# Substitutions in a minibinder against a DUF4174 domain-containing protein

The target is a DUF4174 domain-containing protein from Cyclobacteriaceae.

Target sequence: MNFLIPLLMVLSLDISQPKGLKDFRWEKRILLFFDCSEDSCVDFKEYESKISERKLLIVRFEGQNLVQNSEEIDLEKDSFLKVKNKEKGGSQWYLIGLDGGVKASGKQSEFDWDWIFRKIDSMPMRQSEIRIGVKN

Starting binder sequence: SDKAFDMLYKAVTKALKKGDPDLLESAAAGAFEVAEKKEEKVLGKVMKFVTDNWETLAKAVKKMSPKELEKMRKEFLKIMRAAKKKAP

Every structure and binding outcome here is a computed prediction, and nothing was measured.

## Round 1: F32->M and K48->A

Binder F32 rests on target M125, while binder K48 touches target R25, forms a salt bridge with E27 and hydrogen-bonds to the D23 backbone. Where is this variant predicted to land relative to the starting design?

About level, so the start remains the working design. M32 still meets target M125, but A48 only grazes R25 and W26. Binder A28 gains contact with target W26, which may offset the lost polar bonds.

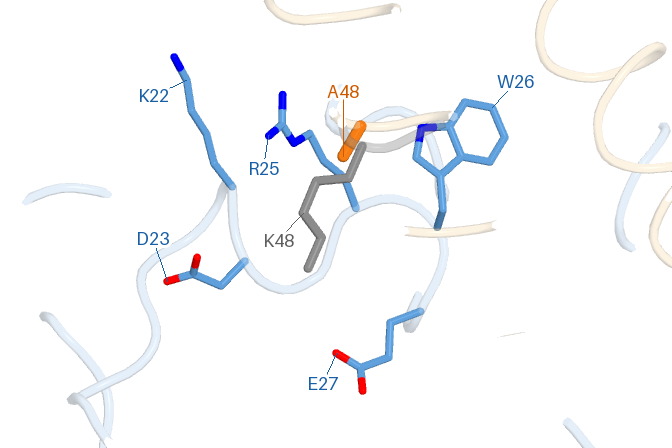
K48->A near target D23, R25 and E27, with the old side chain gray, the new one orange and target residues blue. Dashes in these pictures mark polar contacts in a single prediction; the text goes by what most predictions agree on, which may be fewer bonds.

## Round 2: E25->K, E33->Y, E75->S and K86->R

Binder E25 touches target W26 and P124 and hydrogen-bonds to the M125 backbone. Binder E33 pairs with target R131, E75 touches target L4, and K86 has no steady partner. Do these substitutions weaken or strengthen the predicted association?

They weaken it greatly, leaving no reliable pose. Removing three acidic contact residues at once may be too much, but their effects cannot be separated.

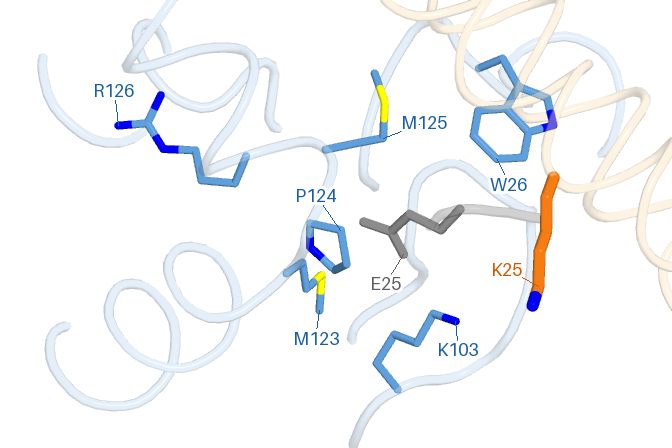
E25->K, laid onto the earlier design's pose, near target W26, P124 and M125.

## Round 3: L24->E and A29->L

On binder helix 2, L24 lies against target W26, and A29 against target P124 and M125. Does this pair tend to improve or spoil modelled binding?

It spoils it badly, and the binder cannot be placed with confidence. Glutamate probably makes a poor neighbour for the tryptophan ring, and leucine may crowd a space that fits alanine.

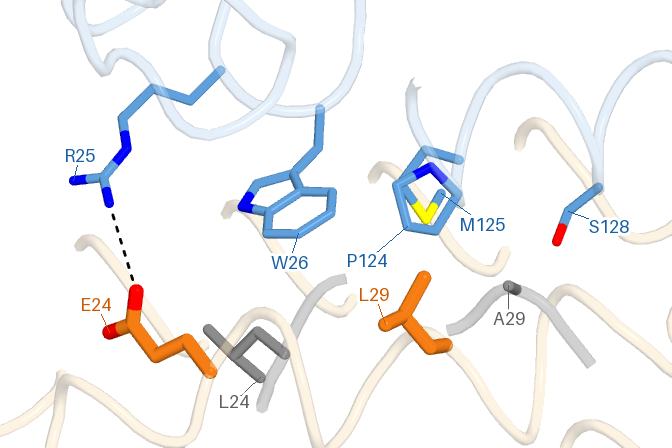
L24->E and A29->L near target W26, P124 and M125.

## Round 4: E33->P and K45->R

Binder E33 has its salt bridge to target R131, and K45, on helix 3, leans on target L11. Where does the prediction put this variant?

Above the working design, which it replaces. P33 gives up the salt bridge and touches target I132. R45 keeps the L11 contact and hydrogen-bonds to the backbone of target L11 and L13. Arginine's several donor groups may explain the gain, though binder A28 also settles against target W26 and M125.

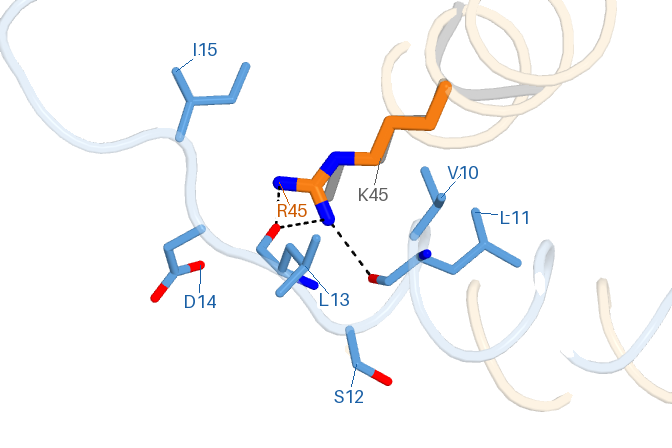
K45->R beside target L11 and L13.

## Round 5: F49->Y and T51->V

Binder F49 sits on target P6 and L7, while binder T51 touches target R25 and hydrogen-bonds to W26. Is the association expected to weaken or strengthen?

It weakens sharply in the model, with no dependable pose. Valine resembles threonine in shape but lacks its hydrogen-bonding hydroxyl, and tyrosine adds a hydroxyl to a greasy patch. Either could be responsible.

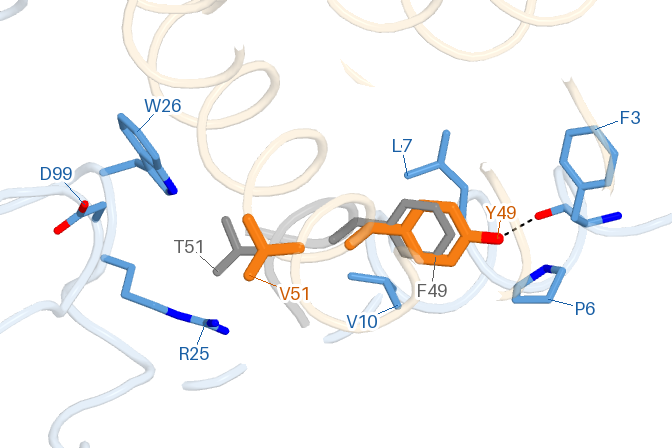
F49->Y and T51->V near target P6, L7, R25 and W26.

## Round 6: P33->A and F49->V

Binder P33 touches target I132, and F49 covers target P6 and L7. Do these smaller side chains improve or spoil predicted binding?

They spoil it severely. Both keep those partners, but binder A28 loses target W26 and M125. Valine probably fills the hydrophobic patch less well than an aromatic ring.

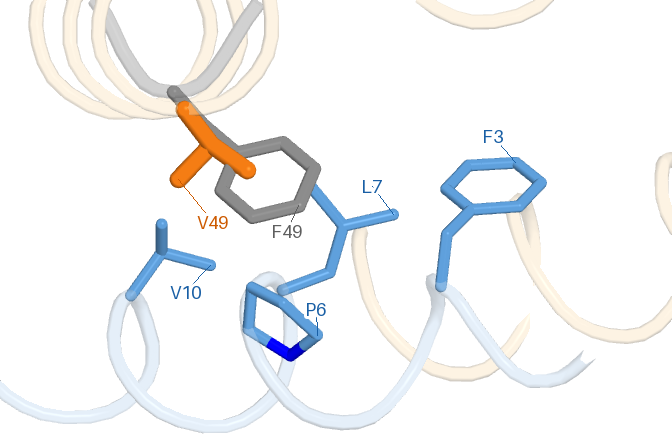
F49->V beside target P6 and L7.

## Round 7: E25->K and K48->S

Binder E25 touches target W26 and P124 and bonds to the M125 backbone, while binder K48 now rests on target R25. Where does this variant land in the prediction?

Far below the working design. K25 forms a salt bridge with target D99, but approaches positive K103 and loses its former contacts. S48 scarcely reaches the target. Since alanine at 48 was tolerated in round 1, K25 is the likelier cause.

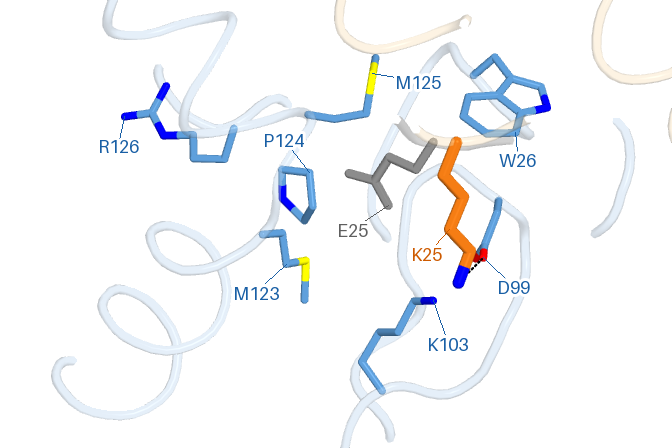
E25->K among target D99, K103 and M125.

## Round 8: E25->I and E75->W

Binder E25 holds the target M125 backbone, and E75, on helix 4, only brushes target L4. Does this pair weaken or strengthen the computed association?

It weakens it. W75 gains contact with target L4, and I25 still touches target W26 and P124. However, isoleucine's side chain cannot accept a hydrogen bond from M125, a loss that may outweigh the added hydrophobic surface.

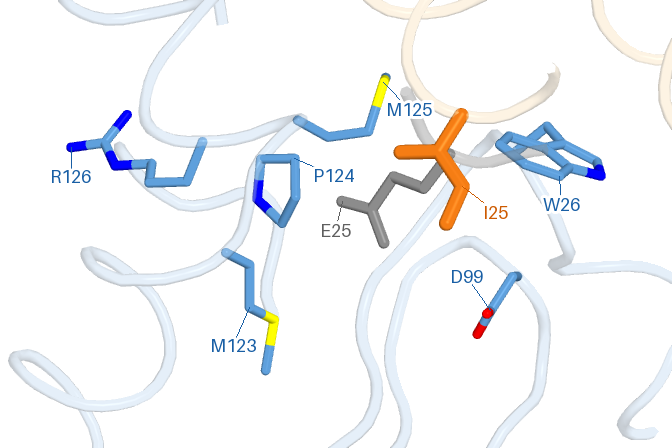
E25->I near target W26, P124 and M125.

## Round 9: E25->K, A28->L, R45->V and F76->W

Binder E25 and A28 both meet target W26 and M125. Binder R45 bonds to the backbone of target L11 and L13, and binder F76 touches target L7. Is this set predicted to help or harm binding?

It does great harm, and no trustworthy pose emerges. Lost hydrogen bonds at 25 and 45, or crowding at 28 and 76, could each contribute.

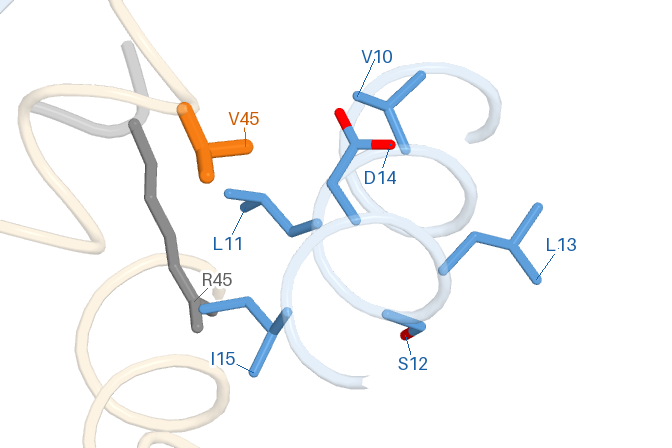
R45->V near target L11 and L13.

## Round 10: P33->E and G44->R

Binder P33 rests on target I132, and G44, on helix 3, hardly reaches target W26. Where does the modelled variant stand against the working design?

Above it, and both substitutions carry forward. E33 recovers the salt bridge to target R131. R44 lies against target W26 and hydrogen-bonds to its backbone, despite the positive target K55 nearby. Both the restored charge pair and the long side chain replacing glycine plausibly help.

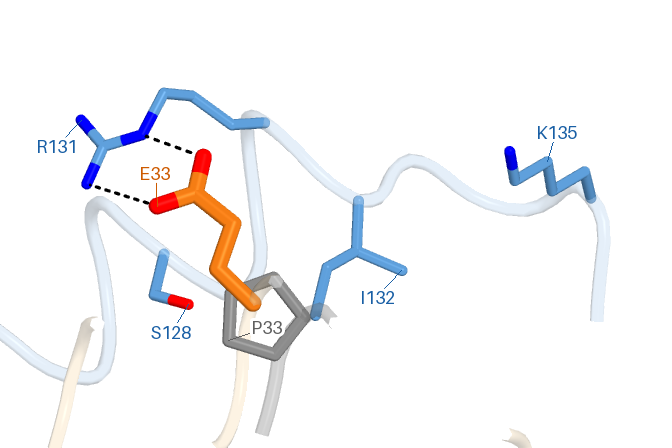
P33->E near target R131 and I132.

## Round 11: L24->Y and I79->V

Binder L24 touches target W26, and binder I79 spans target L4 and L8. Does the predicted association weaken or strengthen?

It weakens greatly. Y24 keeps W26, but V79 reaches only L8. Binder M72 also loses target L4, and binder A60 loses target F3. The shorter valine may loosen the grip on the target's first helix, or the bulkier tyrosine may shift the binder.

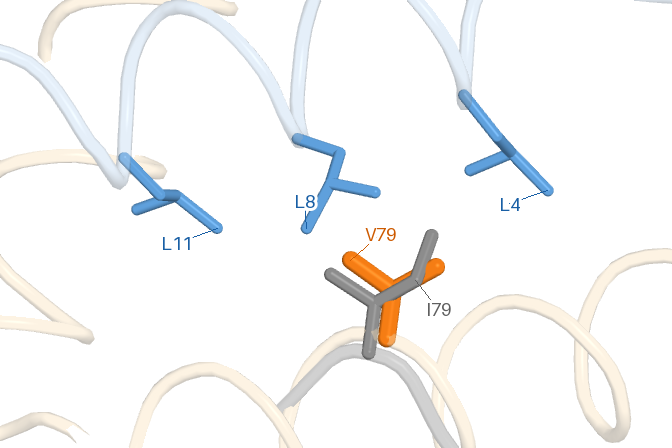
I79->V beside target L4 and L8.

## Round 12: E36->S, E40->A, R45->K and D52->E

Binder E36, in a loop, has no steady partner, and E40 grazes target K55. Binder R45 bonds to the target L11 and L13 backbone, and D52 pairs with target R25. Do these substitutions tend to improve or spoil modelled binding?

They improve it, giving a new working design. S36 and A40 make no steady contact, and K45 keeps the L11 bond. E52 forms salt bridges with both target K22 and R25, probably through its extra length. Binder R44 trades its W26 backbone bond for a salt bridge to target E27, and binder K48 regains the target D23 backbone. No substitution can be credited alone.

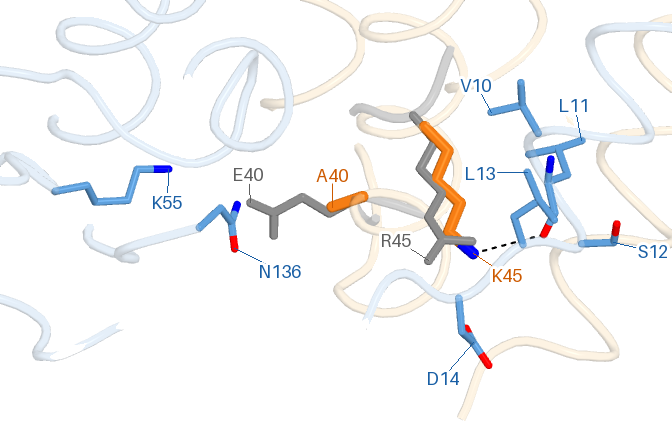
R45->K and E40->A, with target L11, L13 and K55.

## Round 13: E33->Q and F49->Y

Binder E33 touches target I132 and pairs with R131, while F49 covers target F3, P6 and L7. Where is this variant expected to land?

On par, so the working design stays. Q33 keeps both neighbours without the salt bridge, and Y49 hydrogen-bonds to the target F3 backbone. Tyrosine's fit here points toward T51->V as the trouble in round 5, although the surrounding sequence differs.

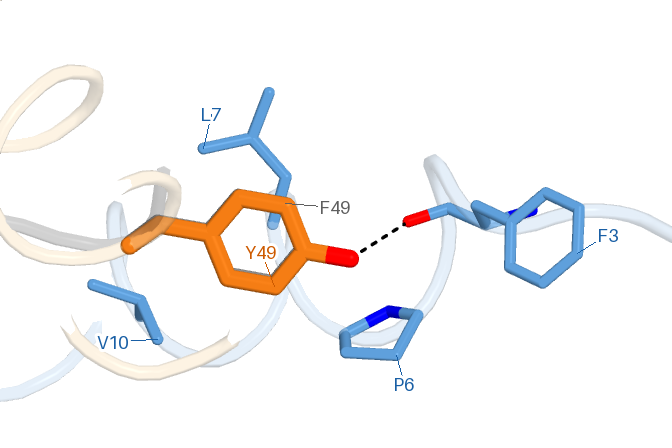
F49->Y beside target F3, P6 and L7.

## Round 14: S26->D, K48->L, E75->F and A83->K

Binder S26 touches target P124, and K48 engages target D23, R25 and E27. Binder E75 meets target M1, and A83 grazes target L11. Is the computed association weaker or stronger?

Much weaker. D26 keeps P124, F75 moves to target L4, and K83 touches target L11 and bonds to S12. L48 retains only R25, while binder K45 loses its backbone bond and I79 loses target L4. These losses may add up, but round 1 cautions against blaming position 48 alone.

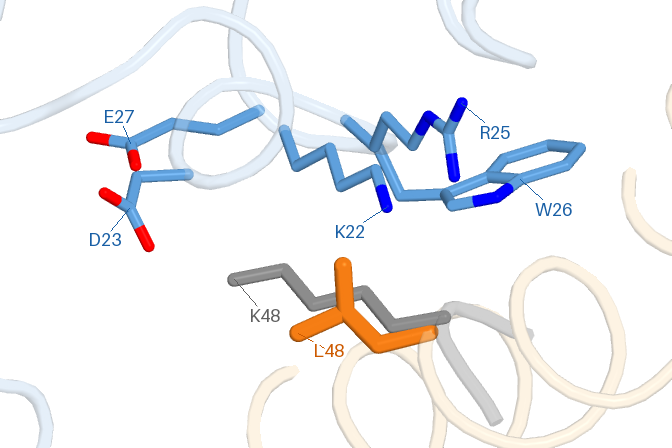
K48->L near target D23, R25 and E27.

## Round 15: R44->K, K48->R, E52->D and M72->L

Binder R44 lies on target W26 and, like K48, pairs with target E27. Binder E52 bridges target K22 and R25, and M72 touches target F3 and L4. Do these conservative substitutions improve or spoil predicted binding?

They spoil it. K44 and R48 both keep the E27 salt bridge, and L72 keeps its partners. But K44 leaves target W26 and D52 loses target K22, suggesting that shape and reach matter even when charge is preserved.

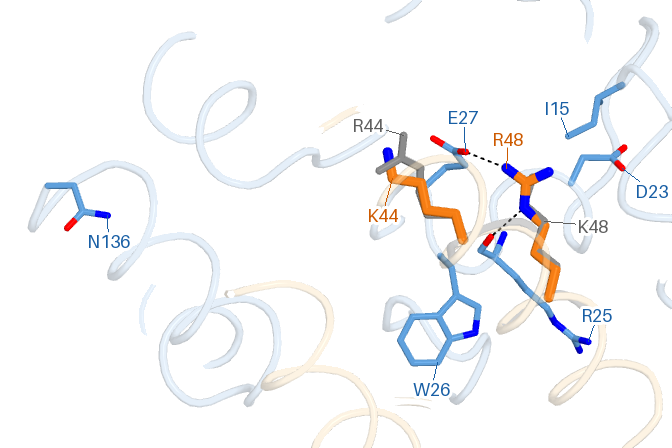
R44->K and K48->R around target R25, W26 and E27.

## Round 16: F32->Y, E33->D, L57->Y and A83->V

Binder F32 touches target M125, E33 pairs with target R131, L57 rests on target F3, and A83 brushes target L11. Where does the prediction place this variant?

Level with the working design, which is kept. Y32 extends to target S128, E129 and I132, and D33 still pairs with R131. Y57 bonds to the target F3 backbone, and V83 settles on L11. Losses elsewhere, including binder A29's backbone bond to target S128, may cancel these gains.

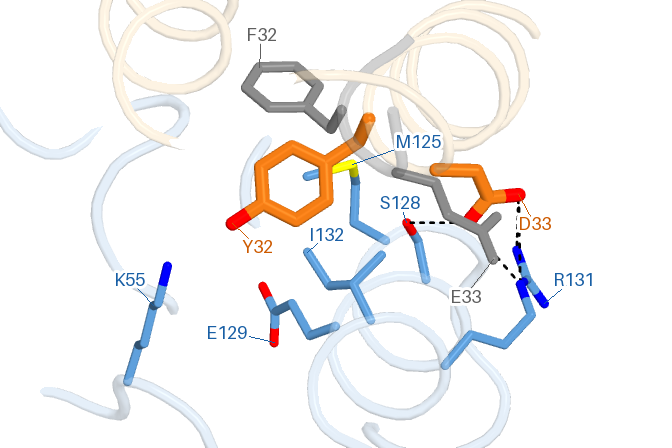
F32->Y and E33->D near target M125, S128 and R131.

## Round 17: E25->Y and A28->V

Binder E25 bonds to the target M125 backbone while sitting near negative D99, and binder A28 touches target W26. Does this pair weaken or strengthen the modelled association?

It weakens it greatly. Y25 spreads across more of the target and bonds to the L98 backbone, but loses the M125 bond. V28 keeps target W26, while binder L24 loses it. The added bulk probably disturbs the seating of helix 2.

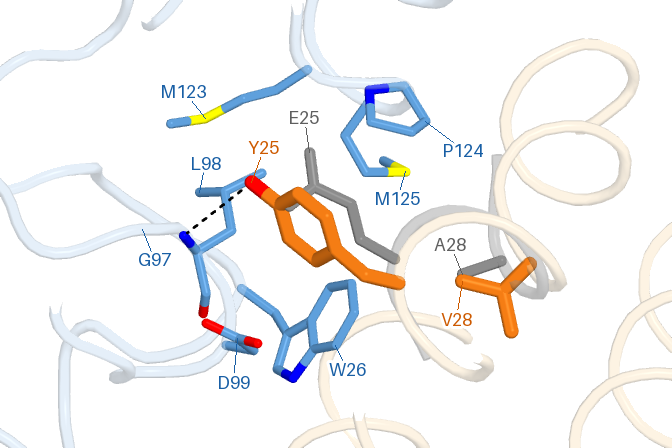
E25->Y and A28->V near target W26, L98 and M125.

## Round 18: A28->G, K45->F, E52->D and M80->Y

Binder A28 touches target W26, K45 bonds to the target L11 backbone, E52 bridges target K22 and R25, and M80 grazes target L7 and L11. Is this set expected to improve or spoil binding?

It spoils it badly in the prediction. G28 loses W26, F45 touches L11 without the hydrogen bond, D52 loses K22, and Y80 finds no steady partner. The damage is probably cumulative, and glycine may also destabilize helix 2.

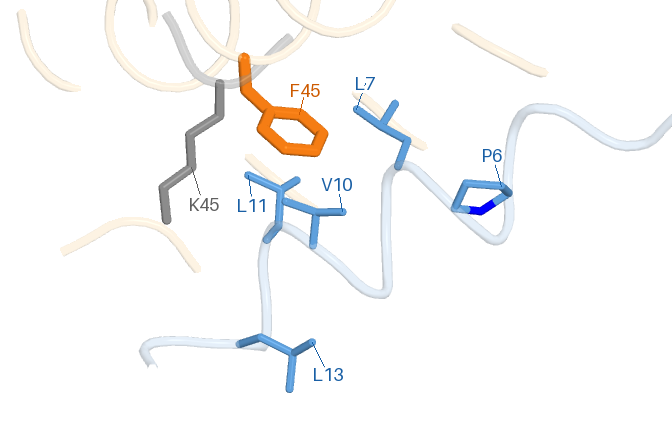
K45->F beside target L7, V10 and L11.

## What this target wants from a binder

The best design comes from round 12, with a confident modelled interface and far better predicted binding than the start. Positions 33 and 45 have returned to their original residues, leaving E36->S, E40->A, G44->R and D52->E.

Final sequence: SDKAFDMLYKAVTKALKKGDPDLLESAAAGAFEVASKKEAKVLRKVMKFVTENWETLAKAVKKMSPKELEKMRKEFLKIMRAAKKKAP

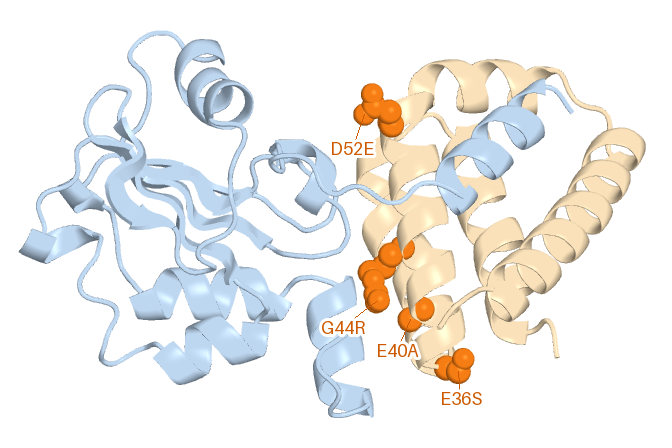
The final complex, with the target pale blue, the binder pale orange and side chains that differ from the start as orange spheres.

Because substitutions always came in groups, these preferences are inferences. Against the target's first helix (F3 to L8), the predictions favor substantial hydrophobic side chains: an aromatic ring at binder 49, supported by L57, M72, F76 and I79. Beside target L11, they favor lysine or arginine at binder 45 to reach the backbone.

Around target W26, they favor binder L24, R44 and the hydroxyl of T51. Binder E52 reaches both target K22 and R25, while R44 and K48 complement target E27, although position 48 can tolerate alanine.

At target P124 and M125, the predictions favor glutamate at binder 25, despite nearby target D99, and small alanines at 28 and 29. Binder positions 32 and 33 are more forgiving.

The predictions argue against replacing binder E25, enlarging 28 or 29, shortening 52, or putting valine at 49, 51 or 79. Extra contacts bring no predicted gain in several variants that give up existing ones.